User: What surface does this 80-residue minibinder cover on its target, a carrier domain from a Streptomyces protein?

Target: MEAQEEIERWVLSVCEKIGLRAADVNADFFEAGGNSLAAMKIISQAEETFGEDALPPDDLFSRSTVREIAACILANSGRAPVTSES

Starting binder: SEIELEFYFEFLDELADKIENAKDPDEIEDAEKMLDFAERKAEKFEDYINRNPEDGRGLREKLFALKAAIAALKKALKRR

A model of the two together, with the target as the first chain:
Amino acid sequence: MEAQEEIERWVLSVCEKIGLRAADVNADFFEAGGNSLAAMKIISQAEETFGEDALPPDDLFSRSTVREIAACILANSGRAPVTSES
Amino acid sequence: SEIELEFYFEFLDELADKIENAKDPDEIEDAEKMLDFAERKAEKFEDYINRNPEDGRGLREKLFALKAAIAALKKALKRR
Repeated sequence: MEAQEEIERWVLSVCEKIGLRAADVNADFFEAGGNSLAAMKIISQAEETFGEDALPPDDLFSRSTVREIAACILANSGRAPVTSES
Repeated sequence: SEIELEFYFEFLDELADKIENAKDPDEIEDAEKMLDFAERKAEKFEDYINRNPEDGRGLREKLFALKAAIAALKKALKRR
């Protein structure tokens, strides 16, 4: 029941819809066949679903596995389970 | 930032090819949504450059070209 796992499944479903071969959370978006068009599709859908700047392009280029993409979205959606600052 | 602009140009190049070969109305509508999204992001990037001129040095011309390319593709989509 982790938000991370829910977002990972969402990312996998988007990858499949786009036509990528992402078999699991260790799959790399670009090695699975993602290009600039596919990247823009997932970035725009992430913002629609999770909020503005949920998946910045620089983050996608740096951390491009499904697990990493989901972690980026979770961190940027503003509802992280752990709030470390006061 | 300069890497981010190059990403947008690569995206537009791929999208232009998709627009030329598009046959489904859903593909056309999807392309329109993608272009609207890219346009909003370009405007935000321009605002950033206006607030941070040294970070945007040399990027203003590329950004102008990007916005012009987006507008051209939106016009091409309406012809479909």

Expert: It covers a mostly helical patch with a hydrophobic middle, formed by the target's Leu37, Ala39, Met40, Ile43, Pro57 and Phe61. The target's Asn35 and Ser36 make a polar edge, and its Glu47, Glu52, Asp53 and Asp58 form an acidic rim.

The binder lays two helices across this patch. Its Phe7, Tyr8 and Phe11 in the first, and Met34 and Phe37 in the second, all meet the target's Met40, while its Lys41 and Lys44 pair with rim acids. All structures and binding effects here come from computation, with none measured in an experiment.

User: What happens with I3F, M34I and K41R together?

Expert: They give a predicted gain, and this variant becomes the baseline. In the binder's opening loop, Phe3 reaches the target's Asp58 and Phe61, where isoleucine has no steady contact. Ile34 rests on the target's Met40 and Lys41, as methionine does. Arg41 keeps the salt bridge to the target's Glu47, gives up the one to Asp53 and adds packing on Pro57.

Elsewhere, the binder's Glu14 gains a hydrogen bond to the target's Asn35, and its Glu4 no longer sits close to the like charge of the target's Asp58. Extra packing and less repulsion could both help, but no single change can take the credit.

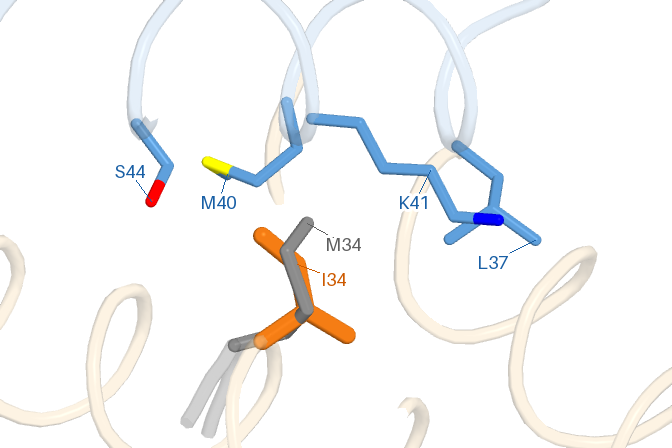
M34I beside the target's Leu37, Met40, Lys41 and Ser44, with the old side chain gray, the new one orange and target residues blue. In every panel, a dashed line is a polar contact in that particular model; a bond that most other predictions lack is treated as absent in the text.

User: How about F7K with F37H?

Expert: Computed binding goes down sharply, so the baseline stays. The binder's Phe7 normally touches the target's Ser36, Ala39, Met40, Ile43, Pro57 and Phe61, while Phe37 lies across its Met40, Ile43, Ser44 and Glu47. The variant has no reliable bound arrangement. A charged lysine and a smaller, polar histidine are probably poor covers for this largely nonpolar surface.

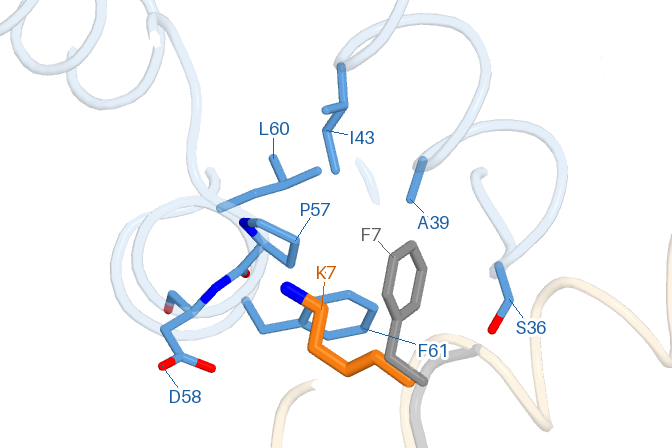
F7K overlaid on the earlier design's pose, near the target's Ser36, Ala39, Ile43, Pro57 and Phe61.

User: What do F7R, F11Y, L15M and I34P do?

Expert: The set is predicted to be strongly deleterious and is dropped. In the baseline, the binder's Phe11 and Leu15 touch the target's Leu37, and Phe11 and Ile34 touch its Met40. The variant cannot be placed with confidence. Arginine brings charge to the hydrophobic site of the binder's Phe7, and proline, lacking a backbone NH, may disrupt the second helix. Either could mask the effects of the other two changes.

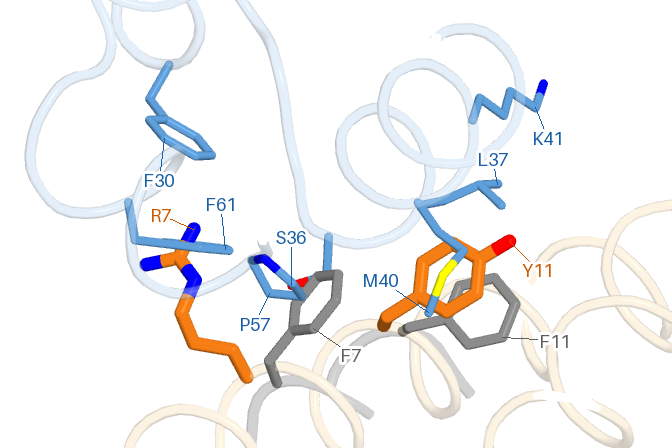
F7R and F11Y superimposed on the earlier design's pose, with the target's Ser36, Leu37, Met40, Pro57 and Phe61.

User: And F11M alone?

Expert: It is predicted to be neutral, and the baseline keeps Phe11. Methionine lies against the same target residues: Ser36, Leu37 and Met40. This suggests that a sizeable nonpolar side chain can fill the spot without an aromatic ring.

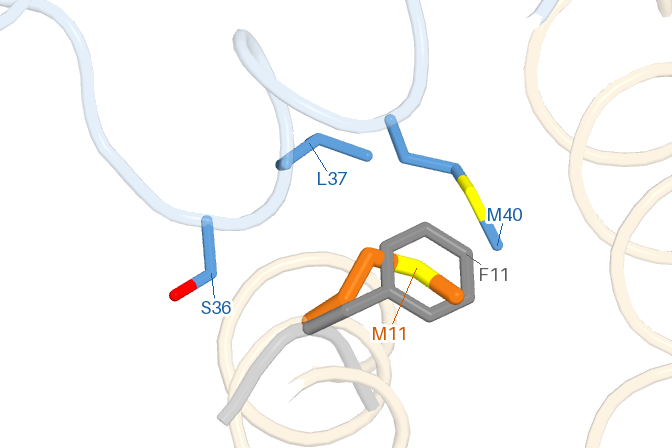
F11M next to the target's Ser36, Leu37 and Met40.

User: What about Y8T and L15I?

Expert: The result is a large predicted loss, leaving the baseline in place. The binder's Tyr8 normally leans on the target's Met40, and Leu15 on its Leu37, but the variant has no trustworthy pose. Threonine has much less reach than tyrosine. Both new residues also branch at the beta carbon, which tends to suit helices less well, so packing and helix stability may both suffer.

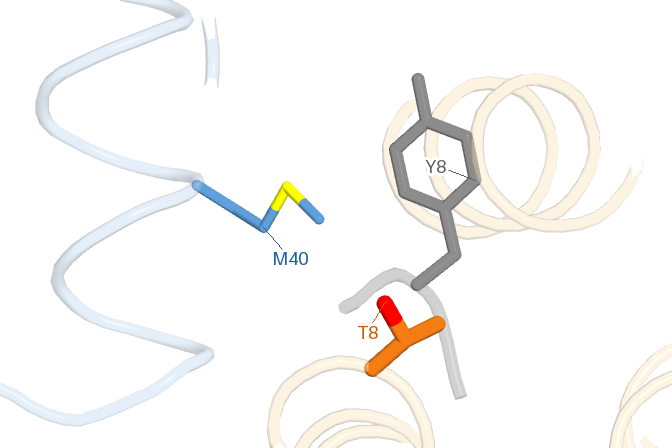
Y8T and the target's Met40.

User: How does the combination of F7Y, Y8V, K18L and I34Y fare?

Expert: Computed binding falls steeply, and none of these is kept. How this variant would sit is uncertain. Tyr7 adds a hydroxyl to a closely surrounded ring, while Val8 shrinks and Tyr34 enlarges side chains that meet the target's Met40. Leu18 replaces a lysine lying against the target's Leu37. A poor fit around that methionine is plausible, though the four effects cannot be separated.

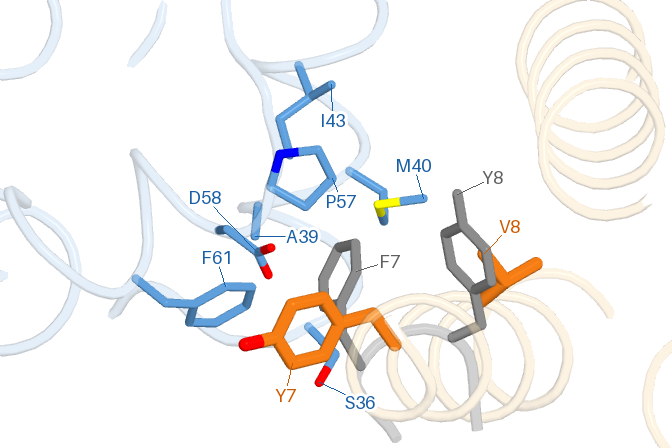
F7Y and Y8V among the target's Ser36, Ala39, Met40, Ile43, Pro57 and Phe61.

User: What comes of K44R with L59M?

Expert: Computed binding goes up, and both changes enter the baseline. Lys44 in the binder's second helix forms salt bridges with the target's Glu52 and Asp53. Arginine keeps both, adds Glu47 and packs against Glu52. Its broad guanidinium group can engage several carboxylates, which suits this rim. Position 59 in the third helix has no steady target contact before or after, so Arg44 is the likelier cause, although it is not tested alone.

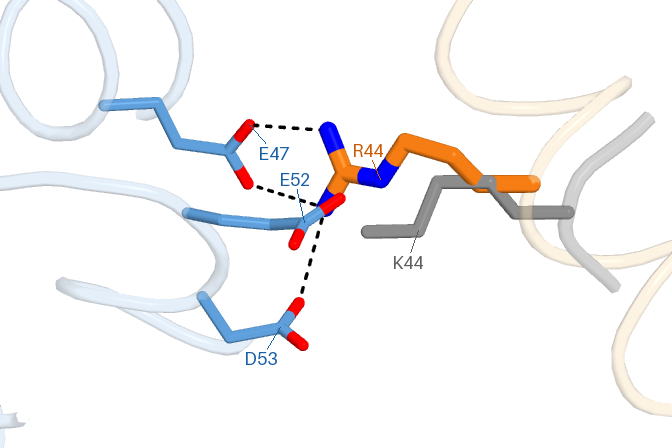
K44R with the target's Glu47, Glu52 and Asp53.

User: And F37V with R44L?

Expert: That pair brings a large predicted loss and is discarded. No dependable complex emerges. Valine is probably too short to replace the binder's Phe37 across the target's Met40, Ile43, Ser44 and Glu47, and leucine cannot form the salt bridges of the binder's Arg44.

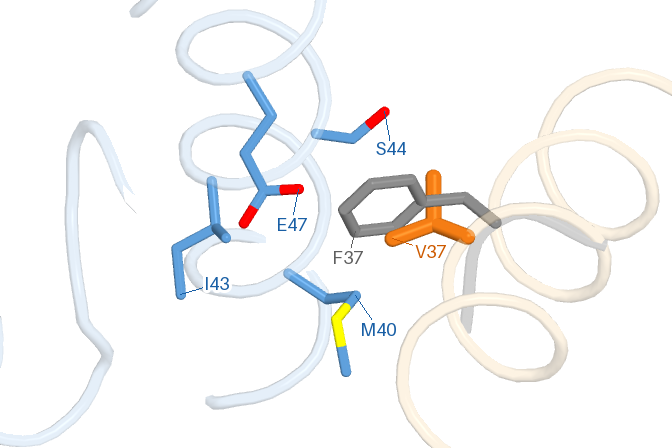
F37V laid onto the earlier design's pose, beside the target's Met40, Ile43, Ser44 and Glu47.

User: What is the effect of E4D?

Expert: It is predicted to be beneficial, so Asp4 joins the baseline. In the binder's opening loop, Glu4 only grazes the target's Pro57, and the shorter aspartate only grazes its Asp58. Meanwhile, the binder's Phe3 loses its packing on the target's Asp58 and Phe61. These contacts do not explain the gain, but they suggest that the Phe3 packing is dispensable.

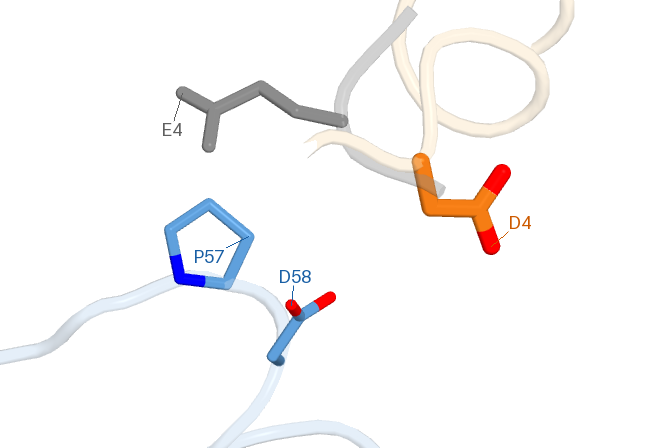
E4D near the target's Pro57 and Asp58.

User: How do E6N, E14Q, A42V and A71E turn out?

Expert: Together they yield a predicted gain, and all four are carried forward. Binder positions 6, 42 and 71 have no steady target contact in either form. Gln14 in the first helix retains glutamate's hydrogen bond and packing with the target's Asn35. It adds packing on Ser36 and hydrogen bonds to the target backbone at Ser36 and Leu37.

An amide can both donate and accept hydrogen bonds, which suits this polar edge. That makes Gln14 a plausible contributor, though the other changes could act through the binder's fold or charge.

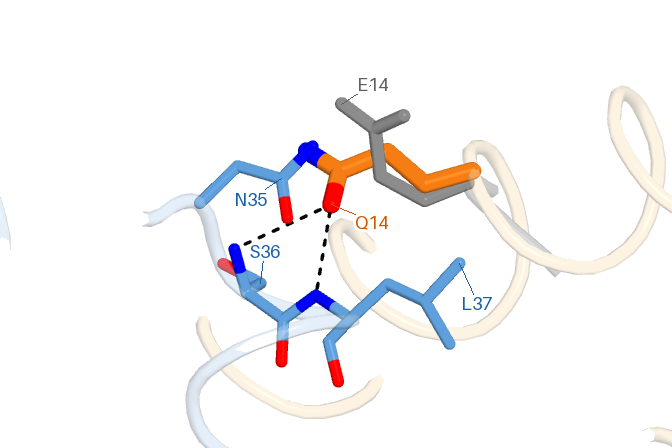
E14Q with the target's Asn35, Ser36 and Leu37.

User: What does F45S do?

Expert: Computed binding is essentially unchanged, and Phe45 stays. Neither the ring nor serine at this second-helix position makes steady contact with the target, which may be why so large a change in size matters little.

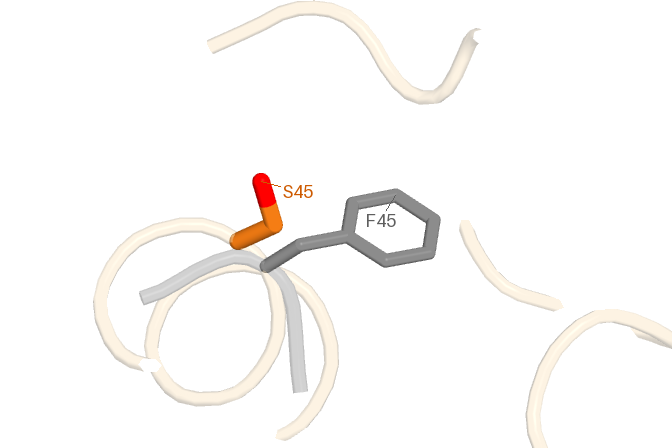
F45S, with no target residue close enough to be drawn.

User: And A69Q?

Expert: The prediction is neutral, so the baseline retains Ala69. This position in the binder's third helix is away from the interface, and the longer, polar glutamine finds no partner on the target.

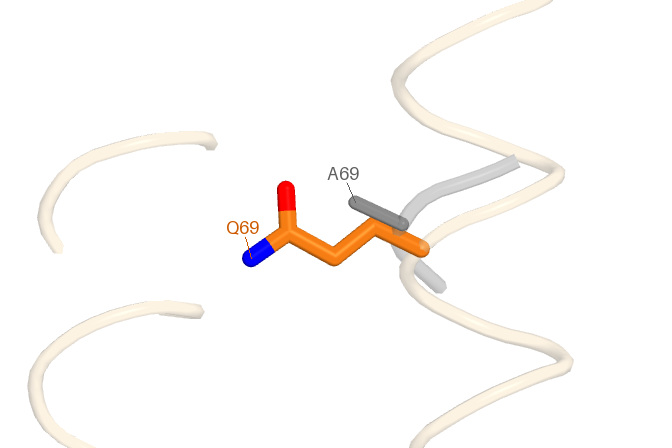
A69Q, with no target residue near enough to show.

User: What about L5I?

Expert: There is no clear predicted gain or loss, and Leu5 remains. Neither isomer at this first-helix position holds a contact with the target. The binder's Glu2 picks up a hydrogen bond involving backbone with the target's Asp58, to no evident benefit.

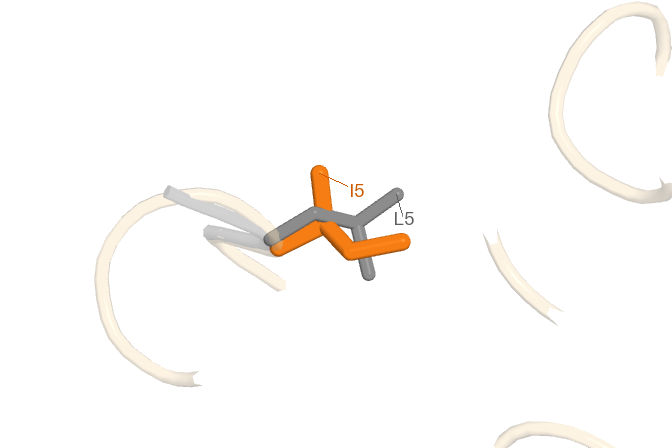
L5I, with no target residue within drawing range.

User: How does E10D with D26Q compare?

Expert: Computed binding holds about level, and the baseline stands. The binder's Glu10 hydrogen-bonds to the target's Ser36. With the shorter Asp10, that link involves backbone, and the binder's Phe11 gains a similar one. However, the binder's Gln14 loses its packing on Ser36 and its bonds to the target backbone at Ser36 and Leu37. Position 26 stays out of contact. The polar edge seems to accept more than one hydrogen-bond arrangement.

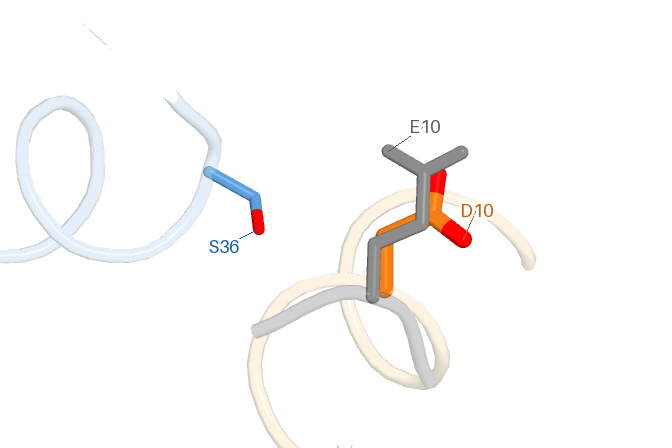
E10D beside the target's Ser36.

User: What happens with E2R, F7Y, L15H and F37I?

Expert: A large predicted loss rules this variant out. Its placement on the target is unresolved. The binder's Glu2 and Leu15 only brush the target's Asp58 and Leu37, respectively, whereas Phe7 and Phe37 pack broadly on either side of its Met40 and Ile43. Adding a hydroxyl to one ring and replacing the other with isoleucine are therefore the likelier causes.

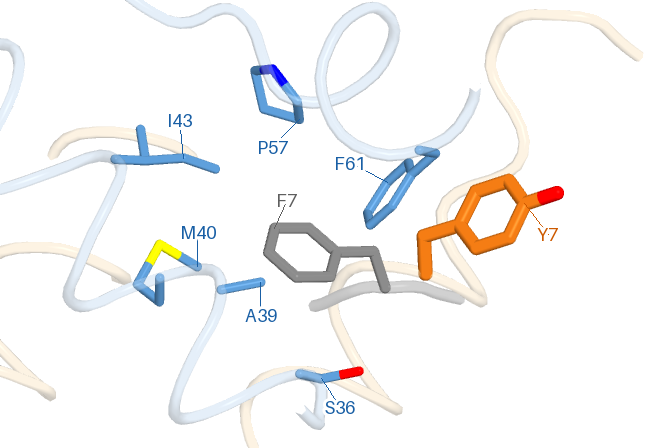
F7Y overlaid on the earlier design's pose, among the target's Ser36, Ala39, Met40, Ile43, Pro57 and Phe61.

User: And Y8H, K18L, F37I and R44F?

Expert: These are predicted to be highly deleterious, and the baseline is unaltered. No convincing binding mode is found. His8 and Ile37 offer less nonpolar surface to the target's Met40, and Leu18 alters a contact with its Leu37. Phe44 cannot replace the salt bridge to the target's Glu52, the one that Arg44 still makes in the current baseline. Any of these might contribute.

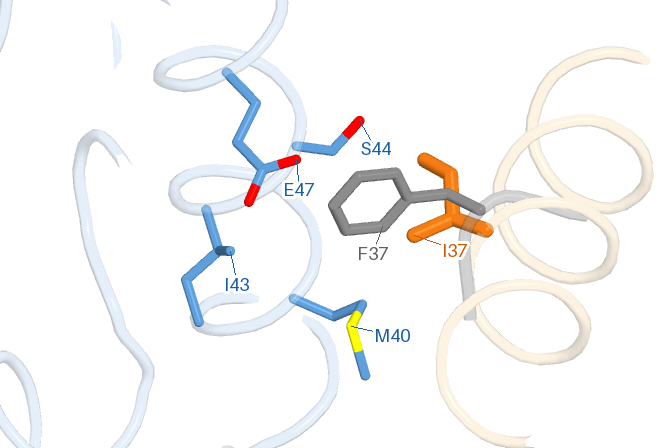
F37I superimposed on the earlier design's pose, with the target's Met40, Ile43, Ser44 and Glu47.

User: What do E2H, I34L and R44H do?

Expert: Computed binding goes down a long way, so they are not adopted. His2 skims the target's Asp58 as glutamate does, and Leu34 still meets its Met40 and Lys41. His44, shorter than arginine and mostly uncharged, loses the salt bridge to the target's Glu52 and has no steady contact. The binder's Ala38 also loses touch with the target's Met40, while Gln14 gains packing on its Leu37. The missing salt bridge is the clearest suspect, but shifted packing could matter too.

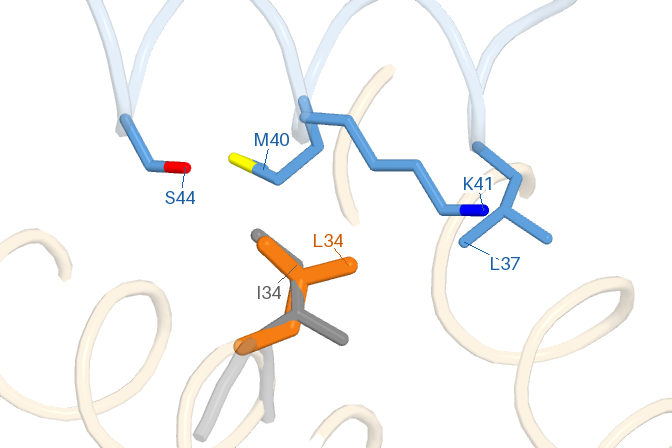
I34L beside the target's Leu37, Met40, Lys41 and Ser44.

User: How about E2Y by itself?

Expert: It is predicted to be neutral, and Glu2 is kept. Both side chains make only glancing contact with the target's Asp58, so this loop position seems to have little use for a ring or a negative charge.

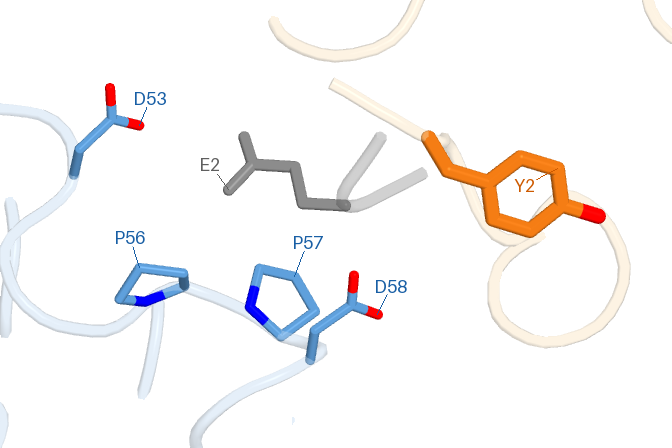
E2Y near the target's Asp53, Pro56, Pro57 and Asp58.

User: What comes of E2Q, E10L, K18D and R44Y?

Expert: They produce a large predicted loss, and the baseline stays. The model cannot settle on a bound position. Leu10 has no side-chain group to hydrogen-bond with the target's Ser36, Asp18 puts a short acid where lysine packs on its Leu37, and Tyr44 has no positive charge for its Glu52. Gln2, at a marginal contact, seems less likely to matter.

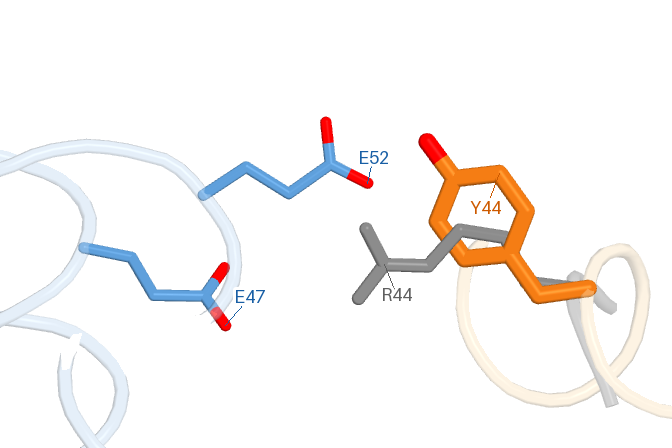
R44Y laid onto the earlier design's pose, with the target's Glu47 and Glu52.

User: Which design is best overall?

Expert: The best is the baseline carrying I3F, E4D, E6N, E14Q, M34I, K41R, A42V, K44R, L59M and A71E. It shows a large predicted gain over the start, and its interface is modelled with confidence.

Final binder: SEFDLNFYFEFLDQLADKIENAKDPDEIEDAEKILDFAERRVERFEDYINRNPEDGRGMREKLFALKAAIEALKKALKRR

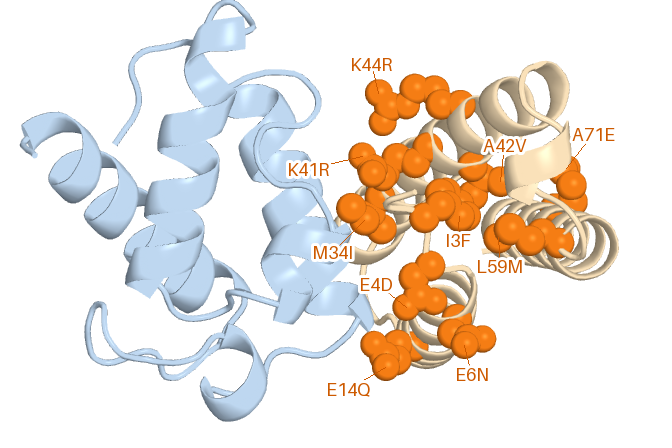
The whole final complex, with the target pale blue, the binder pale orange and side chains that differ from the start as orange spheres.

User: So what does this target want from a binder?

Expert: The predictions favor broad hydrophobic cover around the target's Met40. The binder's Phe7 and Phe37 make the widest contacts, supported by Tyr8, Phe11, Ile34 and Ala38. Methionine also serves at position 11.

At the polar edge, they favor hydrogen-bonding side chains, with the binder's Glu10 on the target's Ser36 and Gln14 on its Asn35 and nearby backbone. The binder's Lys18 adds packing on the target's Leu37. At the acidic rim, they favor long, positive side chains, with the binder's Arg41 facing the target's Glu47 and Arg44 facing its Glu52. In the binder's opening loop, aspartate is preferred to glutamate at position 4, for reasons that remain unclear.

They argue against charged or more polar replacements for the binder's Phe7, smaller side chains at positions 8 and 37, proline in the second helix, and removing the positive charge at position 44. Each of those appears only alongside other changes, so the individual costs are inferred.